Researcher: Here is the chemical problem. The site on large ribosomal subunit protein uL18 is crowded with arginine, lysine and histidine, yet a greasy stripe of phenylalanine, tyrosine, isoleucine and leucine runs through it. A binder has to answer the positive charge and cover the grease at once. The starting point is a 65-residue minibinder with three helices.
Target sequence: MKITRKAATQRRHRRIRRKVFGTPERPRLAVFRSHRHIYAQVIDDVAQHTLVSASTLDRELREAFKDIGTATREAAAVVGRSVAQRALQAGICQVVFDRGGKLYHGRVQALAEAAREAGLQF
Starting binder sequence: DEEWDEATDEGKEILASDPSVSVDEKAQAFIKKLRDEYGFDYPEDFLLKFVKAVLVDLEEEEAEQ

Structure prediction before any mutation:
């Protein structure tokens, strides 16, 4: 078990080294999820600081998650819409999308599509 | 997806481990593992939010039991 996990980790480390880099003019939109929740953050990689974020843990969004849950494509869309609105309010119009080495499908895709629909360019 | 799932599982093991070690110390150990073994090159505030997300997962899983 530990040996198998280490081997898989080493392979993923090589893939992740083709990572996306955000700048103040075009920050990195990074998405991650736990088993139960979805997080999106807009990151200035030069300053090493998160500019805006949204997640399924946001109190402001809790009513939206009541009927759809927090680990669904629909929840990802809510998070994506919210992070995009917050980015636009902060003057961030254009980002580079960091899918964390994942294929562009499922919840990651839903989040990204909702962010684009809300006006974020990438 | 598999990479974040594996990281979450390892984070749960670390955060639920030895109660004599503080949560802050466990969080820093988890962050170091994320950077060193998974190559998650993100700012510390990003990684701390991931740590908190894993803690919330643990709490919610316990509440369902």
């Amino acid at each position: 078990m530990k040996i198998t996990r280490k081997a898989a980790t080493q392979r993923r480390h090589r893939r992740i080294r083709r990572k996306v880099f955000g700048t103040p003019e075009r920050p990195r939109l990074a998405v991650f999820r736990s088993h139960r929740h979805i997080y999106a953050q807009v990151i200035d990689d030069v300053a090493q600081h998160t500019l805006v974020s949204a997640s399924t843990l946001d109190r402001e969004l809790r009513e939206a998650f009541k009927d759809i849950g927090t680990a669904t494509r629909e929840a990802a869309a809510v998070v994506g819409r919210s992070v995009a609105q917050r980015a636009l309010q902060a003057g961030i119009c254009q980002v580079v999308f960091d899918r964390g080495g994942k294929l562009y499908h499922g919840r990651v895709q839903a989040l990204a599509e909702a962010a684009r629909e809300a006006g974020l360019q990438f | 997806d598999e990479e974040w799932d594996e990281a979450t599982d390892e984070g749960k093991e670390i955060l639920a481990s030895d109660p004599s070690v503080s949560v802050d110390e466990k969080a820093q150990a988890f962050i170091k593992k994320l950077r060193d073994e998974y190559g998650f090159d993100y700012p510390e505030d990003f990684l701390l939010k991931f740590v908190k997300a894993v803690l919330v997962d643990l709490e919610e899983e316990e509440a369902e039991q």

Modeller: Every structure and every binding effect discussed here is computed; none is measured. In the starting model, the binder's helix 1 offers acids to the target's Arg12 and Arg33. Helix 3 lays Phe46 and Phe50 on the target's strands, while Asp57, Glu60 and Glu64 face the target's Arg36 region.

Researcher: Rate Trp4Tyr with Pro19Glu: helps, hurts, or neutral? Trp4, in helix 1, packs on the target's Phe32 and Lys102. Pro19, in the loop after that helix, has no steady contact.

Modeller: Predicted to hurt. The model can't place either new side chain reliably, so there are no new contacts to read. With two mutations together, neither can be blamed. The starting binder remains the best design so far.

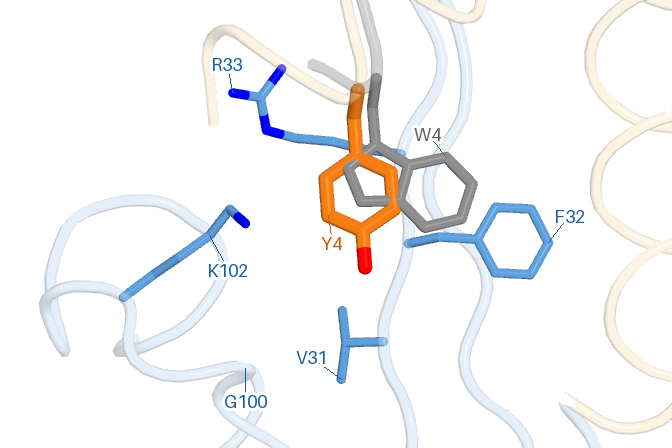
Trp4Tyr near the target's Val31, Phe32, Arg33, Gly100 and Lys102, with the old side chain in gray, the new one in orange and the target in blue. Each close-up shows one of several predicted models, with close polar atoms joined by dashes; the text follows the consensus of the predictions, so the two can differ.

Researcher: Is binding better after Tyr42Met, Phe50Ile and Asp57His, or not? Tyr42, in the loop before helix 3, packs on the target's Arg28 and hydrogen-bonds to Asp98. Phe50 packs on Phe32. Asp57 hydrogen-bonds to Ser34 and to the backbone of His35 and Arg36, and packs on those last two.

Modeller: Not better; it's predicted to be far worse. None of the three replacements has a dependable position. One likely factor is that His57 gives up a negative charge beside Arg36, but the design doesn't separate the three. The start stays in place.

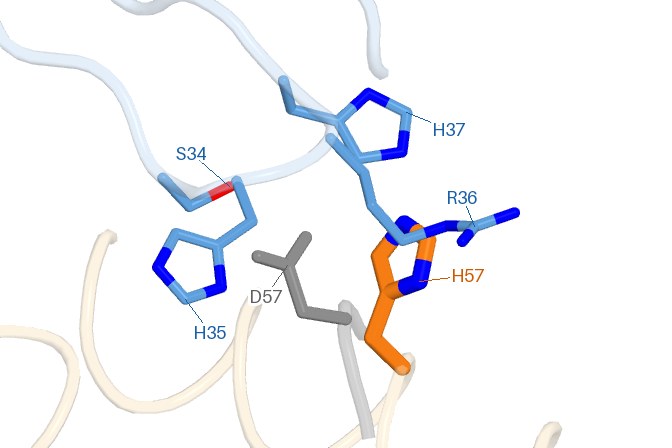
Asp57His, laid onto the earlier design's pose, near the target's Ser34, His35, Arg36 and His37.

Researcher: Up, down, or flat: binding after Trp4Tyr alone? The old contacts are the same, Phe32 and Lys102 on the target.

Modeller: Down, by a large margin, in the prediction. Tyr4's placement is again too uncertain to list contacts. With nothing else changed, the loss belongs to this mutation. Tyr has the smaller ring, so it probably covers less of Phe32 in this setting. The start is still the reference.

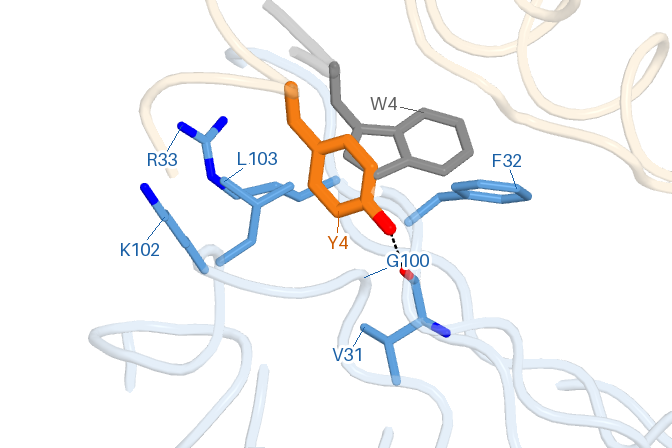
Trp4Tyr near the target's Val31, Phe32, Arg33, Gly100, Lys102 and Leu103.

Researcher: Could you give me your verdict on Val21Ile: a help, a hindrance, or neither for binding the target? Val21 sits in the loop between helices 1 and 2, with no steady contact to the target.

Modeller: Neither, really; predicted binding is about the same. Ile21 doesn't settle against the target either, which fits a small change in size away from the interface. The mutation isn't carried forward.

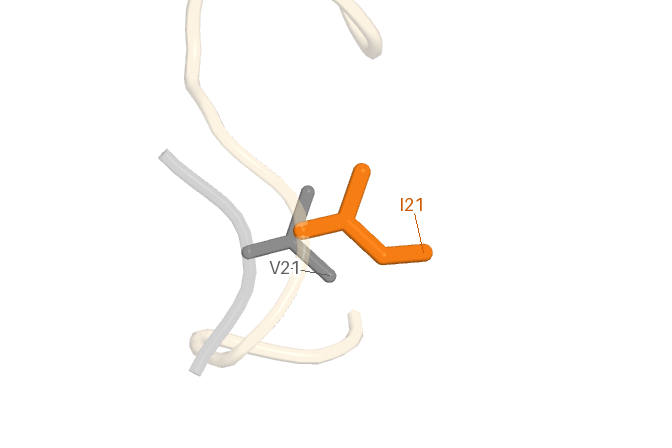
Val21Ile, with no target residue close enough to be drawn.

Researcher: Does Asp5Lys with Lys12Leu hurt the binder's binding? Both positions are in helix 1. Asp5 forms a salt bridge with the target's Arg33, and Lys12 hydrogen-bonds to His35.

Modeller: Yes, the prediction is that it hurts binding badly. Neither new side chain can be located with confidence. Lys5 would put a positive charge where Asp5 meets Arg33, and like charges repel. That's a probable contributor, though Lys12Leu could also matter. The start stands.

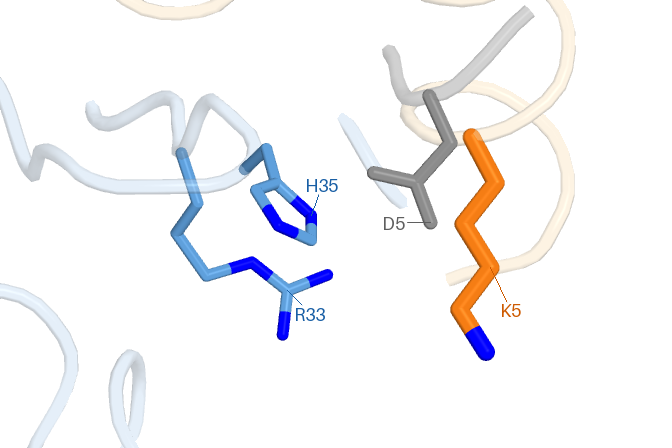
Asp5Lys near the target's Arg33 and His35.

Researcher: True or false: the Phe46Met variant binds the target less tightly than the best design so far. Phe46, in helix 3, packs on the target's Ala30, Phe32, Gln41 and Ile43.

Modeller: True, it's predicted to bind less tightly. The model of Met46 is too unsure to give contacts. This mutation is alone, so the loss is its own. Met is greasy but not aromatic, and probably makes a poorer partner for Phe32. The start remains the best.

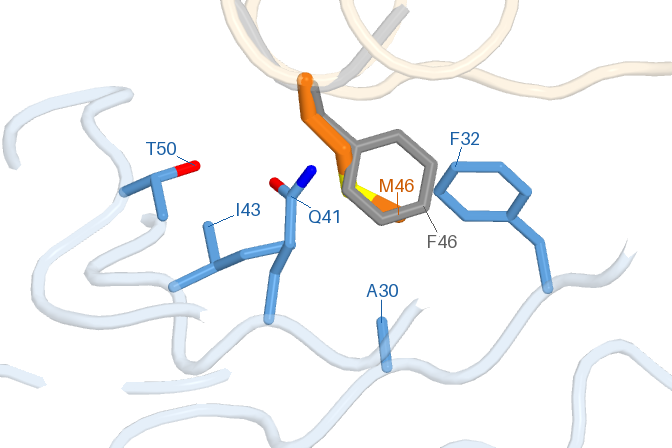
Phe46Met, laid onto the earlier design's pose, near the target's Ala30, Phe32, Gln41, Ile43 and Thr50.

Researcher: Rate Val21Leu, Lys49Gly and Val56Ala together: helps, hurts, or neutral? Val21 has no steady contact. In helix 3, Lys49 packs on the target's Tyr39 and hydrogen-bonds to Ser53, while Val56 packs on Leu57.

Modeller: Neutral, as predicted. Leu21 still has no steady partner, Gly49 only grazes Phe32 and Tyr39, and Ala56 packs on His37 and Leu57. Elsewhere, the binder's Glu3 loses its packing on Arg12, Asp41 its backbone hydrogen bond to Arg28, and Ala53 its packing on Tyr39. Those losses would suggest harm, so the contacts don't explain the flat result. None of the three is kept.

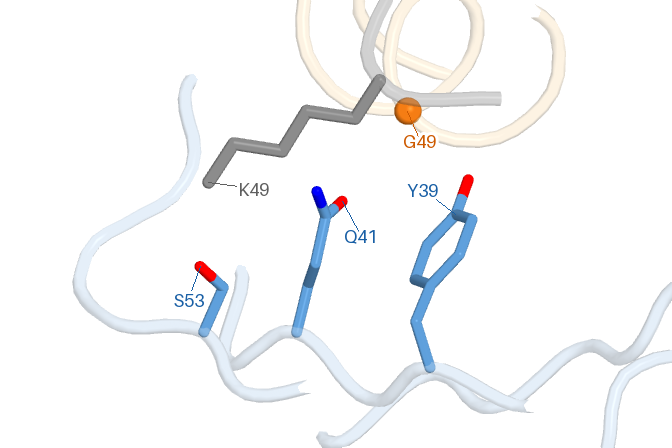
Lys49Gly near the target's Tyr39, Gln41 and Ser53.

Researcher: Is binding better after Trp4Tyr plus Ala29Glu, or not? Trp4 packs on Phe32 and Lys102, and Ala29, in helix 2, has no steady contact with the target.

Modeller: Not better; predicted to be worse. Neither Tyr4 nor Glu29 has a trustworthy position. The result agrees with the loss from Trp4Tyr alone, but what Glu29 adds or removes can't be told. The start is still the best design so far.

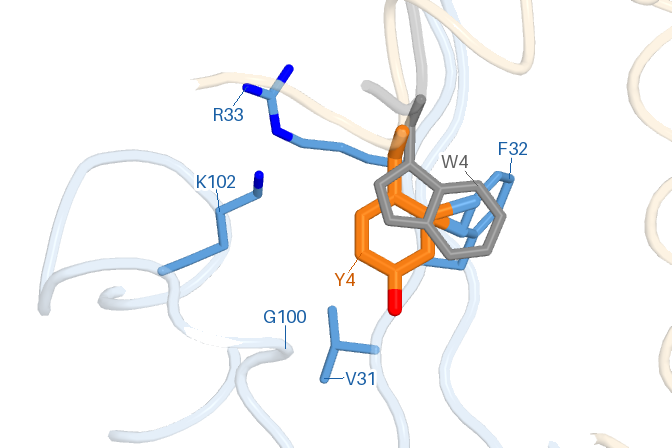
Trp4Tyr near the target's Val31, Phe32, Arg33, Gly100 and Lys102.

Researcher: Up, down, or flat: binding after Trp4Tyr with Thr8Ile? Trp4's contacts are as before. Thr8, one helical turn along, packs on the target's His35.

Modeller: Up, and by a large margin, in the prediction. The binder shifts on the target. Tyr4's side chain now hydrogen-bonds to the backbone of Arg33 and packs on Arg33 and Leu103, while Ile8 packs on Ser34 and His35. Asp5 gains packing on His35, Asp9 a hydrogen bond to His35, and Tyr38 a backbone hydrogen bond to Lys102. In exchange, contacts from Glu3 to Arg12, Lys12 to His35 and Asp41 to Arg28 disappear.

Tyr4 does poorly with Thr8, so the gain seems to depend on the combination; the greasier Ile8 may help hold the new pose. Thr8Ile alone is untested. Both mutations carry forward.

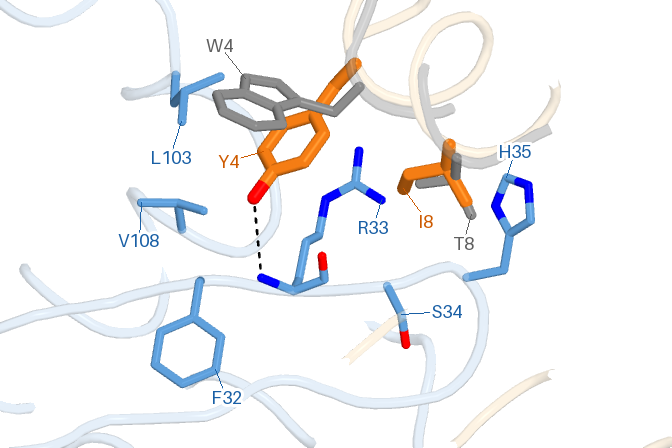
Trp4Tyr and Thr8Ile, with the old binder laid onto the new pose, near the target's Phe32, Arg33, Ser34, His35, Leu103 and Val108.

Researcher: From that design, could you give me your verdict on Ile8Leu, Val21Ile and Asp24Glu: a help, a hindrance, or neither? Ile8 packs on the target's Ser34 and His35. Val21 and Asp24, the latter in helix 2, have no steady contact.

Modeller: A help, by prediction. Leu8 keeps the same two partners, and Ile21 and Glu24 still have none. Elsewhere, Phe50 gains packing on Phe32 and Phe46 loses packing on Val31. The contacts don't show which mutation matters, and the credit can't be divided. All three carry forward.

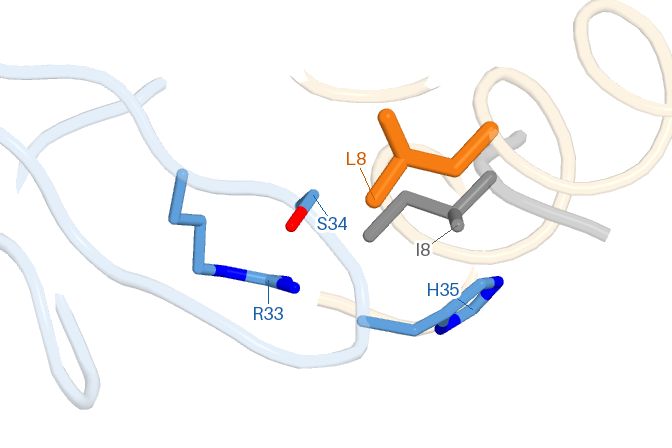
Ile8Leu near the target's Arg33, Ser34 and His35.

Researcher: Does Tyr4Phe with Leu8Ile and Phe50His hurt the binder's binding? Tyr4 hydrogen-bonds to the backbone of the target's Arg33 and packs on Arg33 and Leu103. Leu8 packs on Ser34 and His35, and Phe50 on Phe32 and Leu103.

Modeller: Yes, it's predicted to hurt binding badly. All three new side chains are poorly placed in the model. Phe4 can't make Tyr4's side-chain hydrogen bond, which may be part of the loss, but the three mutations aren't separated. The best design so far keeps Tyr4, Leu8 and Phe50.

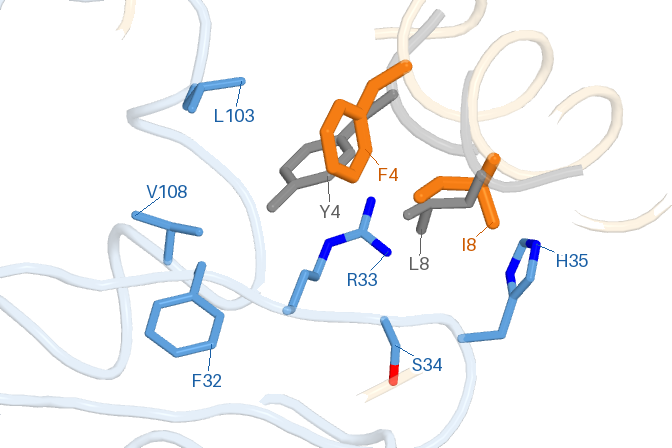
Tyr4Phe and Leu8Ile, laid onto the earlier design's pose, near the target's Phe32, Arg33, Ser34, His35, Leu103 and Val108.

Researcher: True or false: the Pro43Glu, Ala53Pro variant binds the target less tightly than the best design so far. Pro43, just before helix 3, packs on the target's Lys19. Ala53, within helix 3, packs on Phe32 and Tyr39.

Modeller: True, and the predicted loss is large. No reliable contacts emerge for Glu43 or Pro53. Proline fits poorly inside a helix, so Pro53 may well disturb the helix that carries much of the interface. Glu43 isn't cleared, since the two come together. Neither is kept.

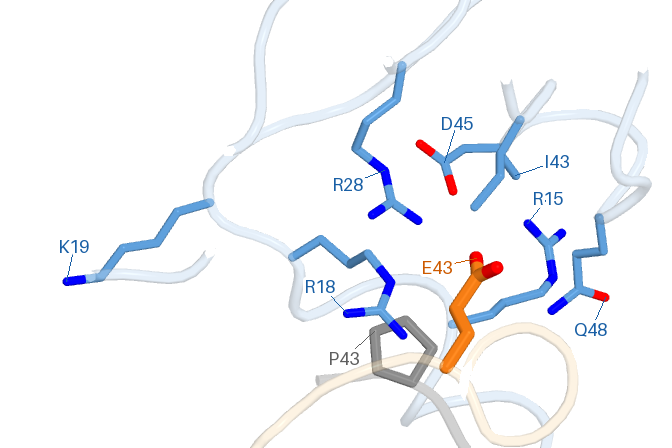
Pro43Glu near the target's Arg15, Arg18, Lys19, Arg28, Ile43, Asp45 and Gln48.

Researcher: Rate Tyr4Trp with Leu8Thr: helps, hurts, or neutral? This puts the starting residues back at both positions. Tyr4 holds Arg33 and Leu103, and Leu8 packs on Ser34 and His35.

Modeller: Predicted to hurt, and severely. The binder shifts, leaving Trp4 just grazing Gly100 and Thr8 just grazing His35. Asp36 and Glu37 gain backbone hydrogen bonds to His13, and Tyr42 packs on Arg28. Lost are Asp1's packing on His105, Glu3's salt bridge with Lys102 and Tyr38's backbone hydrogen bond to Lys102. Thr8 is smaller and more polar than Leu8, which probably weakens the packing, but the pair is tested only as a unit. Tyr4 and Leu8 stay.

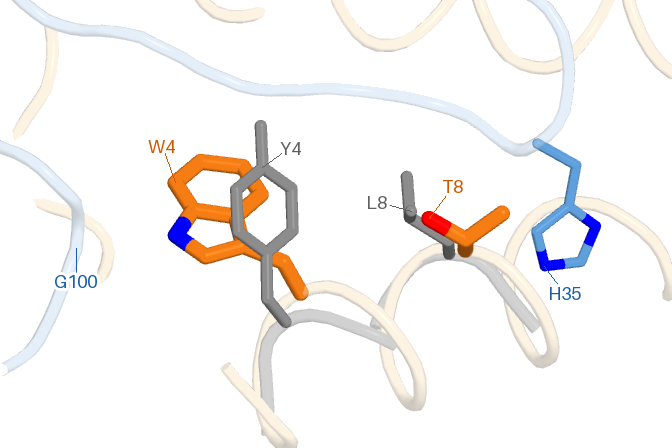
Tyr4Trp and Leu8Thr, with the old binder laid onto the new pose, near the target's His35 and Gly100.

Researcher: Is binding better after Asp45Trp, or not? The binder's Asp45, at the start of helix 3, forms a salt bridge with the target's Arg28, but also sits near the target's own Asp45, a like charge.

Modeller: Better, yes, in the prediction. The pose shifts and Trp45 packs on the target's Ile43 and Gln48. Tyr42 gains a hydrogen bond to Asp98 and packs on it, and Phe46 packs on Arg28. Asp1's packing on His105, Tyr38's backbone hydrogen bond to Lys102 and Phe40's packing on Lys102 are lost. Relief from the like charge probably contributes. This single mutation carries forward.

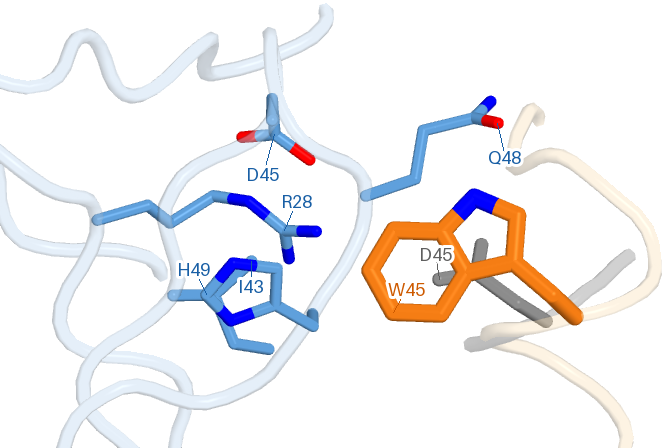
Asp45Trp, with the old binder laid onto the new pose, near the target's Arg28, Ile43, Asp45, Gln48 and His49.

Researcher: Up, down, or flat: binding after Asp36Tyr with Tyr42His? Asp36, late in helix 2, only grazes the target's His13. Tyr42 hydrogen-bonds to Asp98 and packs on it.

Modeller: Down, far down, in the prediction. Neither new residue settles into a pose worth reading. His42 is still polar and could in principle suit Asp98, so simple chemistry doesn't account for the loss, and the two mutations can't be told apart. The best design so far is unchanged.

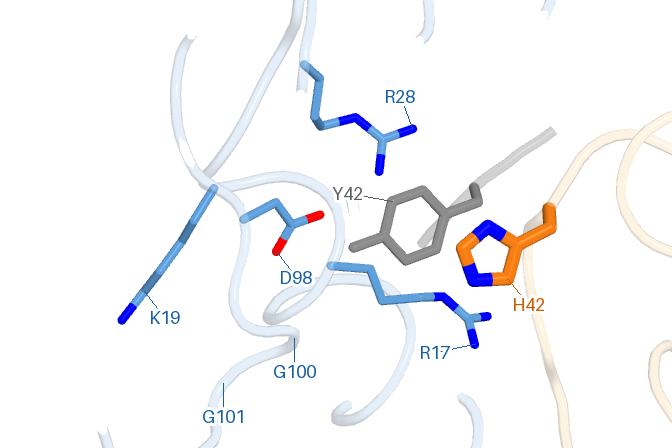
Tyr42His near the target's Arg17, Lys19, Arg28, Asp98, Gly100 and Gly101.

Researcher: Could you give me your verdict on Glu13Leu, Glu37Asp and Asp41Asn: a help, a hindrance, or neither? Glu13 in helix 1 and Glu37 in helix 2 have no steady contact. Asp41, in the loop before helix 3, lies at the edge of the target's Arg17 and Lys19.

Modeller: A hindrance, and a large one by prediction. Leu13 and Asp37 still touch nothing steadily, Asn41 only grazes Lys19, and Tyr42 loses its packing on Asp98. Two of the three mutations remove negative charge facing a very basic target, which may count, but the contacts don't explain so large a drop. None is kept.

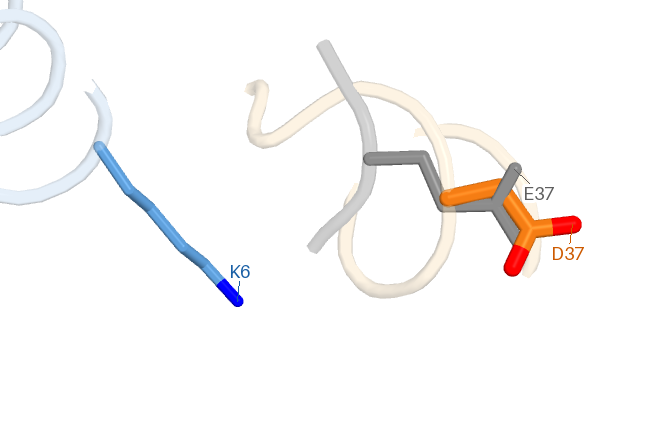
Glu37Asp near the target's Lys6.

Researcher: Does Arg35Thr with Trp45Thr hurt the binder's binding? The binder's Arg35, in helix 2, has no steady contact. Trp45 packs on the target's Ile43 and Gln48.

Modeller: No, predicted binding is essentially unchanged. Thr35 and Thr45 make no steady contact, and the pose shifts. Tyr38 gains a backbone hydrogen bond to Lys102, and Phe40 packs on Lys102 and Leu103. Tyr42 loses both contacts with Asp98, and Phe46 its packing on Arg28. The new contacts may offset the lost ones. Like Trp45, Thr45 carries no charge to clash with the target's Asp45. Neither mutation is kept.

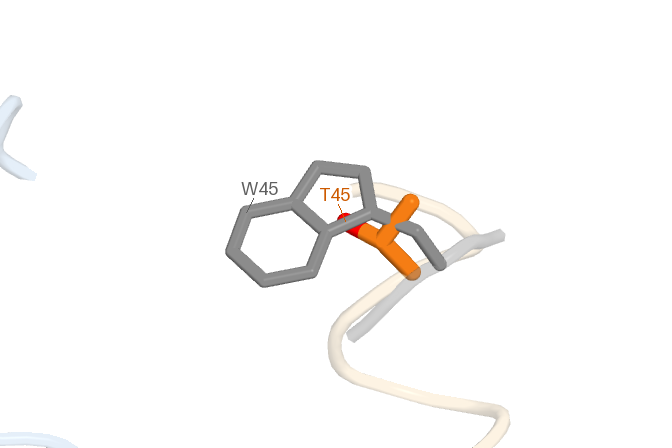
Trp45Thr, with the old binder laid onto the new pose and no target residue close enough to be drawn.

Researcher: True or false: the Asp9Pro, Asp57Tyr variant binds the target less tightly than the best design so far. Asp9, in helix 1, hydrogen-bonds to the target's His35. Asp57 hydrogen-bonds to Ser34 and to the backbone of His35 and Arg36, and packs on Arg36.

Modeller: True, with a large predicted loss. The model gives no firm position for Pro9 or Tyr57. Both mutations remove an acid from a basic patch, a likely cause, though their shares are unknown. Neither is kept.

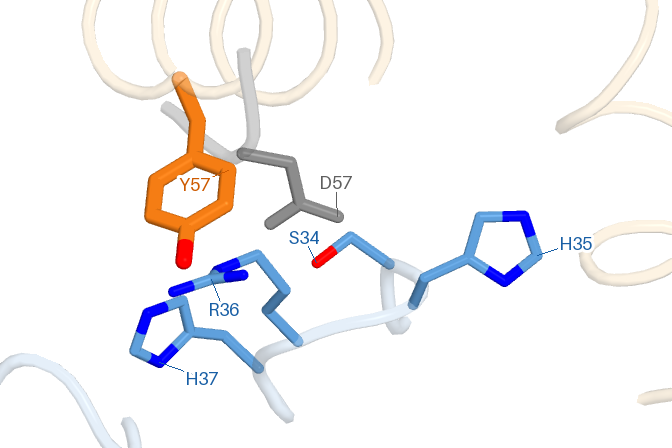
Asp57Tyr, laid onto the earlier design's pose, near the target's Ser34, His35, Arg36 and His37.

Researcher: Which design stands as the overall best?

Modeller: The one that gained Trp45, since nothing tried after it is predicted to do better.
Final binder sequence: DEEYDEALDEGKEILASDPSISVEEKAQAFIKKLRDEYGFDYPEWFLLKFVKAVLVDLEEEEAEQ

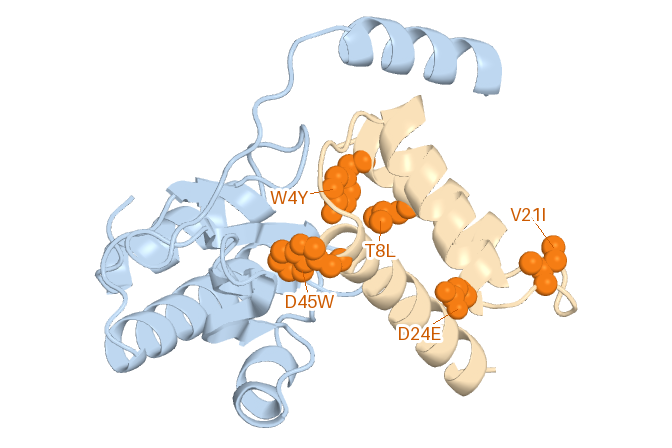
The whole final complex, with the target in pale blue, the binder in pale orange and the side chains that differ from the start as orange spheres.

Researcher: What separates it from the start, and what does this target want from a binder?

Modeller: Five mutations separate them: Trp4Tyr, Thr8Leu, Val21Ile, Asp24Glu and Asp45Trp. Together they're predicted to bind far better than the start.

On helix 1, the predictions favor Tyr4 together with a greasy residue at 8, Leu or Ile, against the target's Arg33, Ser34 and His35. Tyr4 beside Thr8 does poorly. Acids at 5 and 9 suit Arg33 and His35, though their replacements were tested only in pairs.

On helix 3, they favor aromatic Phe46 and Phe50 over the target's greasy strands. The evidence is cleaner at 46, where Met alone loses; at 50, Ile and His each came with other mutations. Position 45 does better without its acid. Trp is good there, but Thr does as well when paired with Arg35Thr. Asp57 looks valuable beside Ser34, His35 and Arg36, since His and Tyr both appear in losing designs, again in company. Glu60 and Glu64 form salt bridges with Arg36 in the model, but no mutation tests them.

Tyr42, in the loop, is best left alone, with the same caution about bundled mutations. Positions 21, 49 and 56 look more forgiving, at least in the starting design.

What to avoid, on these predictions, is a positive charge facing Arg33, the loss of acids around His35 and Arg36, and probably proline within helix 3.